# Recognition of TssE by a minibinder

The starting design was a 63-residue minibinder set against an arginine-rich sheet of TssE, a baseplate subunit of the type VI secretion system. All structures and binding outcomes described here came from prediction, and none was measured.

Target sequence: MNRAGLYELLTGRFADGRLLEEVPERQHLALSVADHIERLLNCREGALATAAGYGLPDTSLIHANQAVSREQLRSAIVRAVSAHEPRVSEVAVHDRPAAGRPFVPGFRIMCRLRGGGRLEIDGWLAEEGALRLRPRPPAAGGDGA

Starting binder sequence: SKNGVTVFPPDPYESVVAEAKKGIIFRLEPDEPYIVEDFKKNGPIAEAKTLEEAVEVLEELNQ

Backbone model:
């Protein structure tokens, strides 16, 4: 079932500004999941009093440009997504350079969605210390087909 | 699918080329090897030059 989450229902939009009706319905689940993963990974663990485990540990972000810390960041991403995004049944993260930015550390998140389908997200650590995520487009056959 | 492994048609926007209950096969760029990932190990368990070789590994994992 390809449904947006409660966040999109309340706001009426996805993070990129598009309204729910502007996005083909078959893409709603994947885009909603990607939007939540970006919020999740940019939350510091402990910052939400009612969800103390939500987010990433500070140590994962501070040292992400070092080789040992990249493994710790990947593991932290897997744990955070597995624990706090229930619409993802399995997740893997692998290092890669950011597209067009060969010296910026990057990774790809590869998700299996509960109920079927896949989501891949390219990510990198930006200079301001935030993780930037760009979901890879799902097959766009609905509008082009 | 064979032995629980589903192989996908090529797609320039997707790295994952096959999946099973316990893992996946992906290739980040067309000139790189195929990587077999076990979901329980949080890391690659094999690299292969061909998809057929990678599928054999994923089939063994998935048994």

Binder residues Glu14, Glu19 and Glu29 formed salt bridges with the target's Arg118, Arg112 and Arg96, respectively. The binder's Val16, Ile24 and Phe26 gathered around target Met110, while its Ser15 hydrogen-bonded to target Arg108 and Glu120. Each trial made one or two replacements in the incumbent, the best binder so far.

## The loops facing the target's sheet

Leu28 to Phe: in the first trial, predicted binding deteriorated versus the incumbent. This loop leucine had rested against the target's His94, Arg96 and Arg108, and the variant could not be placed with confidence. A rigid aromatic ring may have fitted less well among those side chains, and leucine was kept.

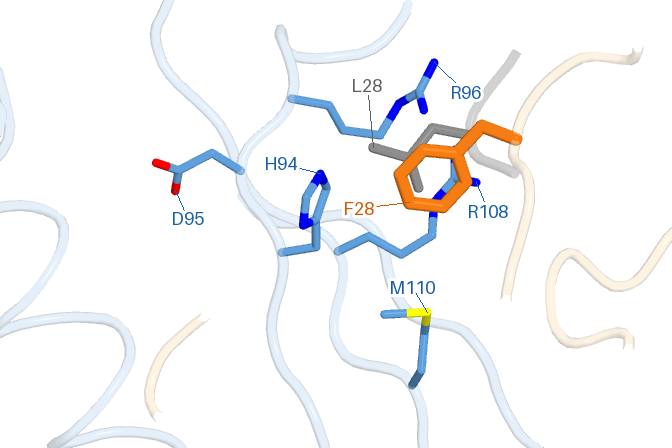
Leu28 to Phe is shown near target His94, Arg96 and Arg108, with the old side chain gray, the new one orange and target residues blue. These views use one predicted model apiece and draw its polar contacts as dashes; the text counts only contacts that most of the models share.

When Glu29 to Asp was introduced, the verdict for predicted binding was impairment. Glutamate had reached from its loop to target Arg96, whereas the variant had no reliable pose. Aspartate keeps the charge but is one methylene shorter, which suggested that reach mattered to this salt bridge.

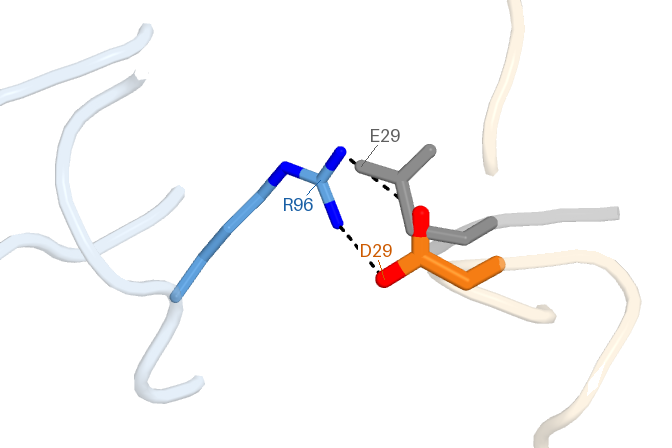
Glu29 to Asp is shown beside target Arg96.

It was the Ser15 to Gln variant that was assessed next, and its predicted binding was far weaker than the incumbent's. Serine had hydrogen-bonded to target Arg108 and Glu120, with a backbone bond to Glu120 as well. No dependable pose emerged. Glutamine can also form hydrogen bonds, but its length probably carried the polar group past these partners.

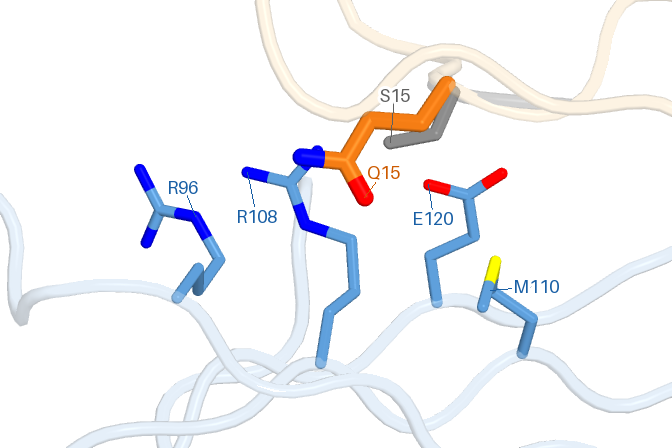
Ser15 to Gln is laid onto the earlier pose, near target Arg108 and Glu120.

Val16 to His with Phe39 to Tyr: modelled binding deteriorated. Valine had lain against target Met110 and Arg118, and phenylalanine against target Glu90, Val91 and Arg112. Both replacements added polarity at packing sites in loops, but the variant's placement was uncertain and neither could be blamed alone.

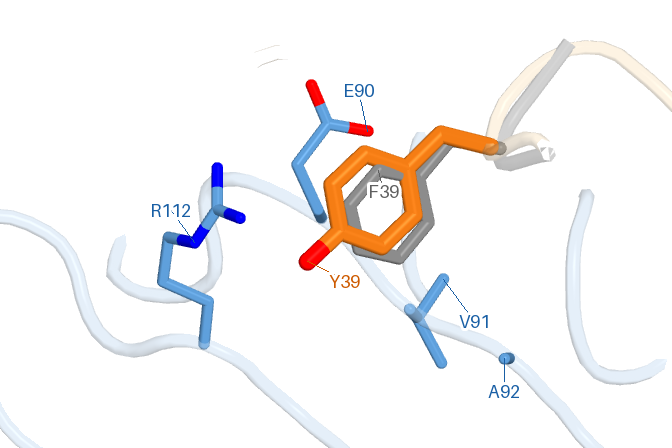
Phe39 to Tyr is laid onto the earlier pose, near target Glu90, Val91 and Arg112.

With Tyr13 to Glu, the computed verdict for binding was impairment. The loop tyrosine had leaned on target Pro137 and made a backbone hydrogen bond to target Arg136. The variant found no convincing pose, so a negative charge near that arginine apparently did not repay the loss of the ring. The starting design remained the incumbent.

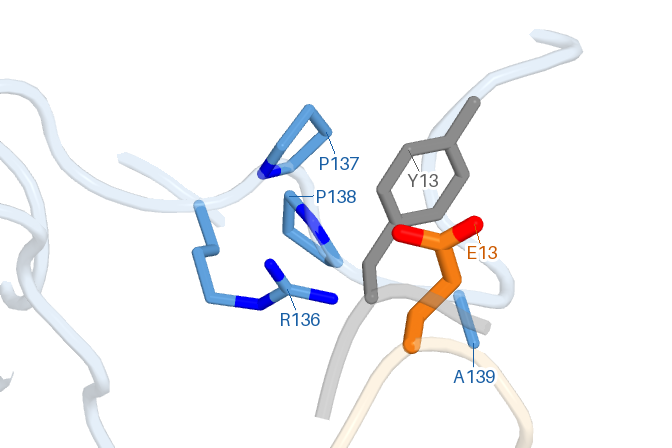
Tyr13 to Glu is shown beside target Arg136 through Ala139.

## The patch around target Ala92

The Glu37 to Trp variant was assessed in the sixth trial, and its predicted binding was far stronger than the incumbent's. Glutamate, on the binder's third strand, had touched target Ala92 without forming a salt bridge. Tryptophan covered both Ala92 and Val93, although binder Phe39 lost contact with target Val91. The broad indole probably suited this nonpolar patch better than a carboxylate, which is costly to shield from water. This variant became the incumbent.

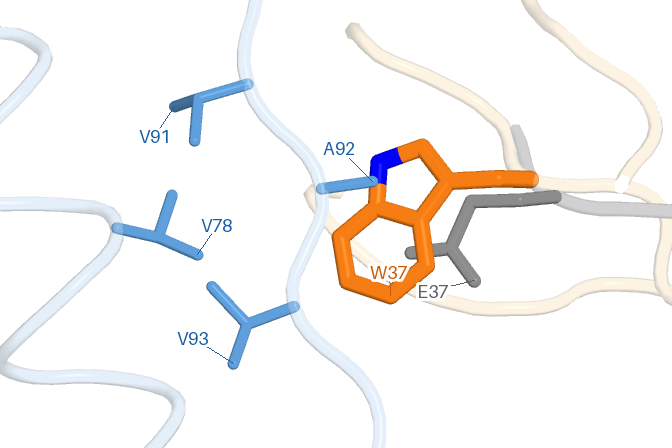
Glu37 to Trp is shown with target Val78, Val91, Ala92 and Val93.

## The target's arginines and Glu120

Tyr13 to Leu with Lys21 to Ile: predicted binding deteriorated sharply versus the new incumbent. Tyrosine had contacted target Arg136 and Pro137, while the loop lysine had only grazed target Arg112. The variant could not be positioned reliably. Loss of the ring was a plausible cause, in keeping with the earlier glutamate replacement, but the two effects were not separated.

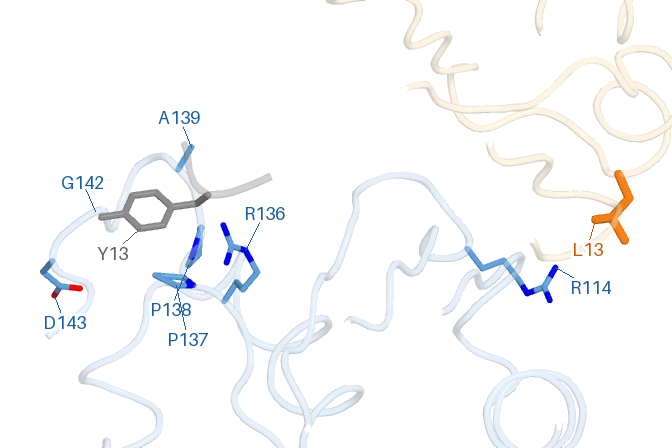
Tyr13 to Leu is laid onto the earlier pose, near target Arg136, Pro137 and Ala139.

When Ser15 to Ile was introduced, the verdict for modelled binding was severe impairment. Isoleucine had no hydroxyl to offer target Arg108 and Glu120, and no trustworthy pose resulted. Together with the glutamine trial, this suggested that the site needed a side chain both small and polar.

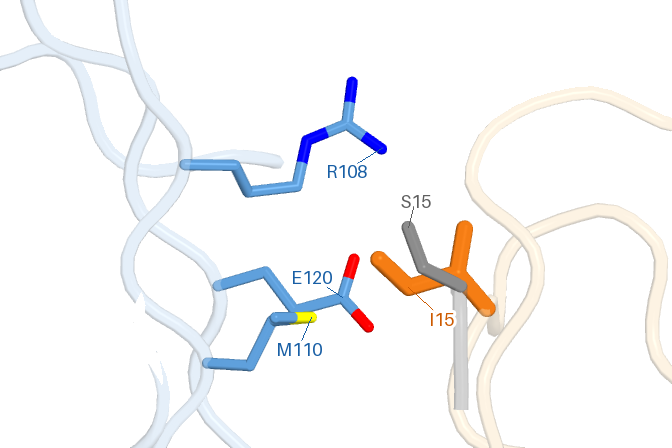
Ser15 to Ile is shown with target Arg108, Met110 and Glu120.

It was the pairing of Lys21 to Ala with Leu28 to Trp that came next, and its predicted binding was far weaker. In the incumbent, leucine nestled against target His94, Arg108 and Met110, while lysine hardly reached target Arg112. The variant's position was unresolved. Crowding by the indole would agree with the phenylalanine result, though losing lysine may also have contributed.

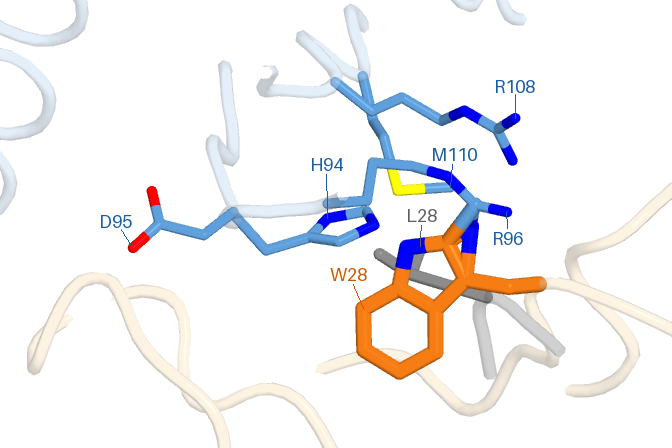
Leu28 to Trp is shown with target His94, Arg96, Arg108 and Met110.

Ala20 to Trp: computed binding deteriorated greatly. Alanine, on the first strand, had made a backbone hydrogen bond to target Arg112. The variant adopted a different pose, in which tryptophan had no lasting contact with the target. The original arrangement probably could not accommodate so much bulk.

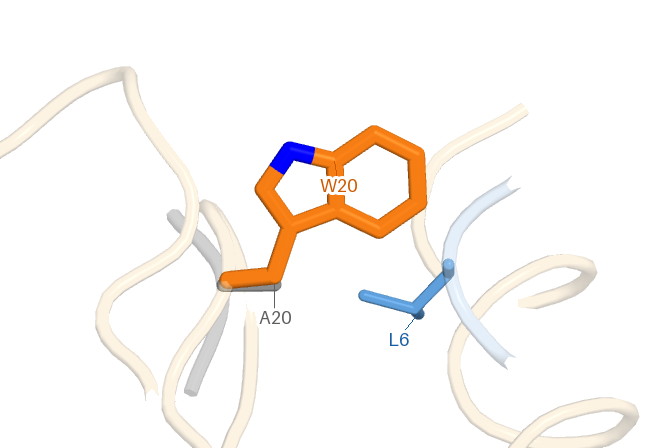
Ala20 to Trp is shown near target Leu6, with the old binder laid onto the new pose.

When Glu14 to Ser and Leu28 to Glu were introduced together, the predicted verdict was a large impairment of binding. Position 14 exchanged its salt bridge with target Arg118 for a hydrogen bond to target Glu120. Glu28 still touched target His94 and formed a salt bridge with Arg108, but no longer reached Met110. Binder Ile24 and Phe39 gained contacts with target Met110 and Val91, respectively. The new interactions evidently did not compensate, perhaps because a charge now occupied a site suited to nonpolar packing.

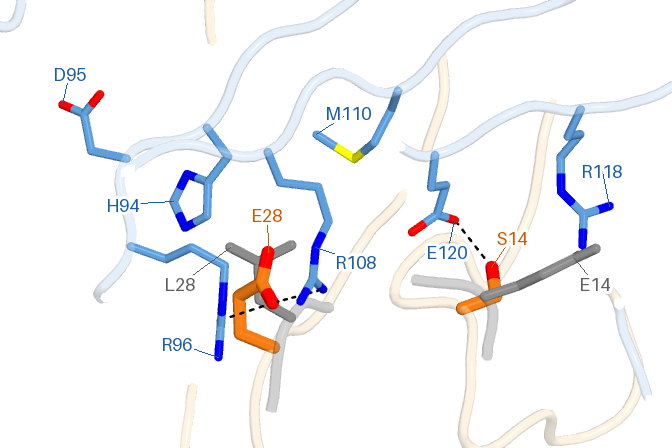
Leu28 to Glu and Glu14 to Ser are shown with target His94, Arg108, Met110, Arg118 and Glu120.

The variant assessed next combined Asp11 to Met with Ser15 to Arg, and its expected binding was far weaker than the incumbent's. The loop aspartate had touched target Ala139, and serine had linked target Arg108 and Glu120. No secure pose was found. Arginine would bring bulk and like charge close to Arg108, a likely penalty, although the methionine's share was unknown.

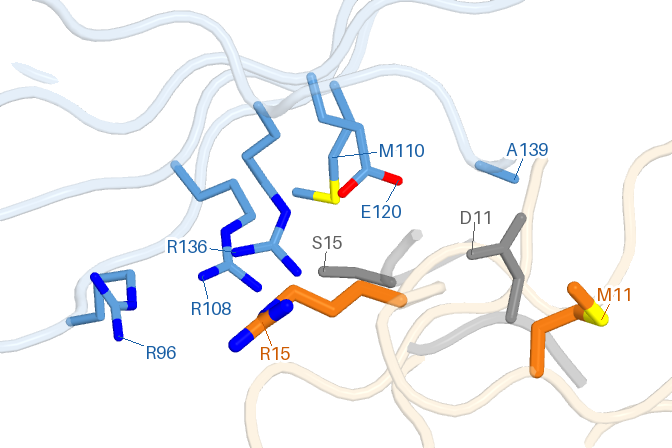
Ser15 to Arg and Asp11 to Met are laid onto the earlier pose, near target Arg108, Glu120 and Ala139.

Glu19 to Gln: predicted binding deteriorated steeply. This first-strand glutamate had paired with target Arg112, and the variant lacked a well-defined pose. Since glutamine nearly preserves the size and shape of glutamate, the result pointed to the negative charge itself.

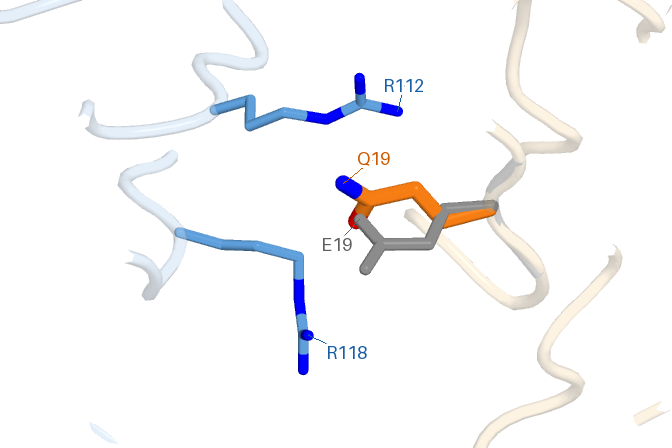
Glu19 to Gln is laid onto the earlier pose, beside target Arg112 and Arg118.

With Phe8 to Leu and Glu14 to Ser, the verdict for predicted binding was improvement. Both loop residues had engaged target Arg118, one by packing and one by a salt bridge. Leu8 now made no consistent contact, and Ser14 only brushed target Glu120. Binder Glu19, however, gained a salt bridge with Arg118, binder Ser15 a hydrogen bond to target Arg136, and binder Tyr13 a contact with target Ala139. Backbone hydrogen bonds were lost from binder Pro12 and Tyr13 to Arg136, and from binder Val16 to Glu120.

The smaller side chains may have let the loop resettle and freed Arg118 for Glu19. Neither could be credited alone, and both joined Trp37 in the new incumbent. Ser14 had also accompanied Leu28 to Glu, so its presence here made Glu28 the likelier cause of that earlier decline.

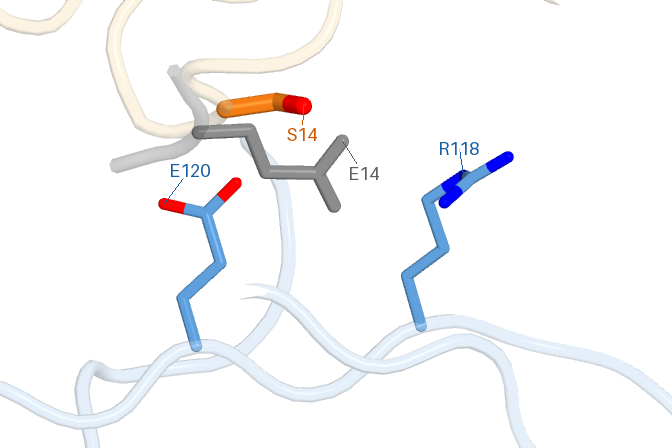
Glu14 to Ser is shown with target Arg118 and Glu120.

## The surface around target His94 and Met110

It was the variant bearing Asp11 to Gln and Leu28 to Ile that was then assessed, and its modelled binding was weaker than the incumbent's. Position 11 lost its marginal contact with target Ala139. Isoleucine still met target His94, Arg108 and Met110, but lacked leucine's contact with Arg96 and its backbone hydrogen bond to Arg108. Binder Ser15, Val16 and Asn42 also lost links to target Arg136, Met110 and Arg74, respectively. Branching nearer the backbone may have shifted the binder, though the effect of Gln11 was not isolated.

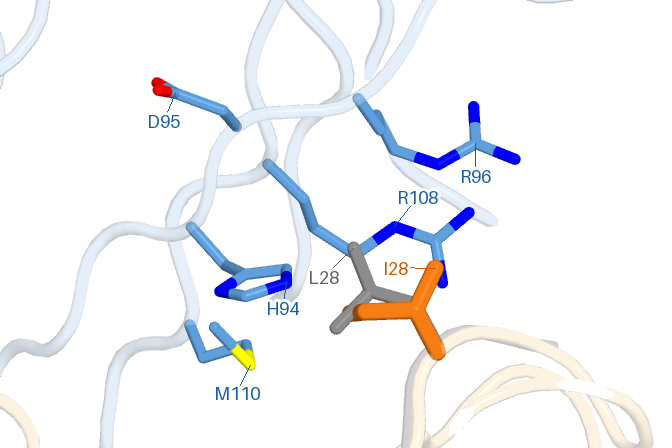
Leu28 to Ile is shown with target His94, Arg96, Arg108 and Met110.

Phe26 to Glu with Ile35 to Asn: predicted binding fell far below the incumbent's. Phenylalanine, on the second strand, had covered target His94 and Met110, and isoleucine, on the third, had also met His94. The variant had no credible placement. The polar pair probably stripped away nonpolar packing and may have unsettled the binder's own sheet.

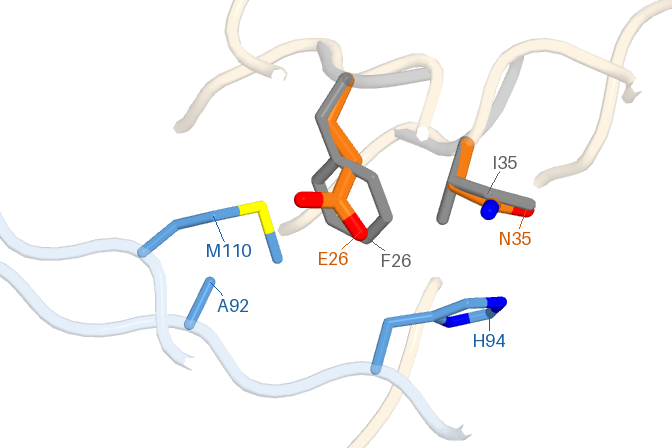
Phe26 to Glu and Ile35 to Asn are laid onto the earlier pose, near target Ala92, His94 and Met110.

## The interface as a whole

The best design overall carried Phe8 to Leu, Glu14 to Ser and Glu37 to Trp. Its interface was modelled with confidence, and its predicted binding was far stronger than that of the starting design.

Final binder sequence: SKNGVTVLPPDPYSSVVAEAKKGIIFRLEPDEPYIVWDFKKNGPIAEAKTLEEAVEVLEELNQ

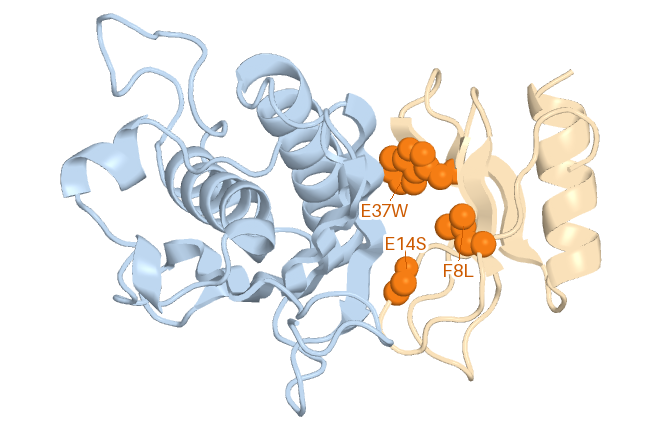
The final complex is shown with the target pale blue, the binder pale orange and the side chains that differ from the start as orange spheres.

The predictions favored a binder that combined nonpolar packing with closely fitted polar groups. Position 37 was best served by a large aromatic side chain, with tryptophan finally contacting target Arg74, Val78, Ala92 and Val93. Binder Phe26, Leu28 and Ile35 supplied nonpolar cover around target His94 and Met110, and every variant that replaced Leu28 fared worse. Among the binder's polar positions, the predictions favored a small serine at 15, a negative charge at 19 for target Arg112 and Arg118, and glutamate's full reach at 29 for target Arg96.

They disfavored enlarging binder Ser15 or Ala20, removing the ring of Tyr13, and making the nonpolar cluster polar. Salt bridges were not equally valuable: the one from binder Glu14 was given up in a design predicted to bind better, while a new one from Glu28 appeared in a design predicted to bind far worse.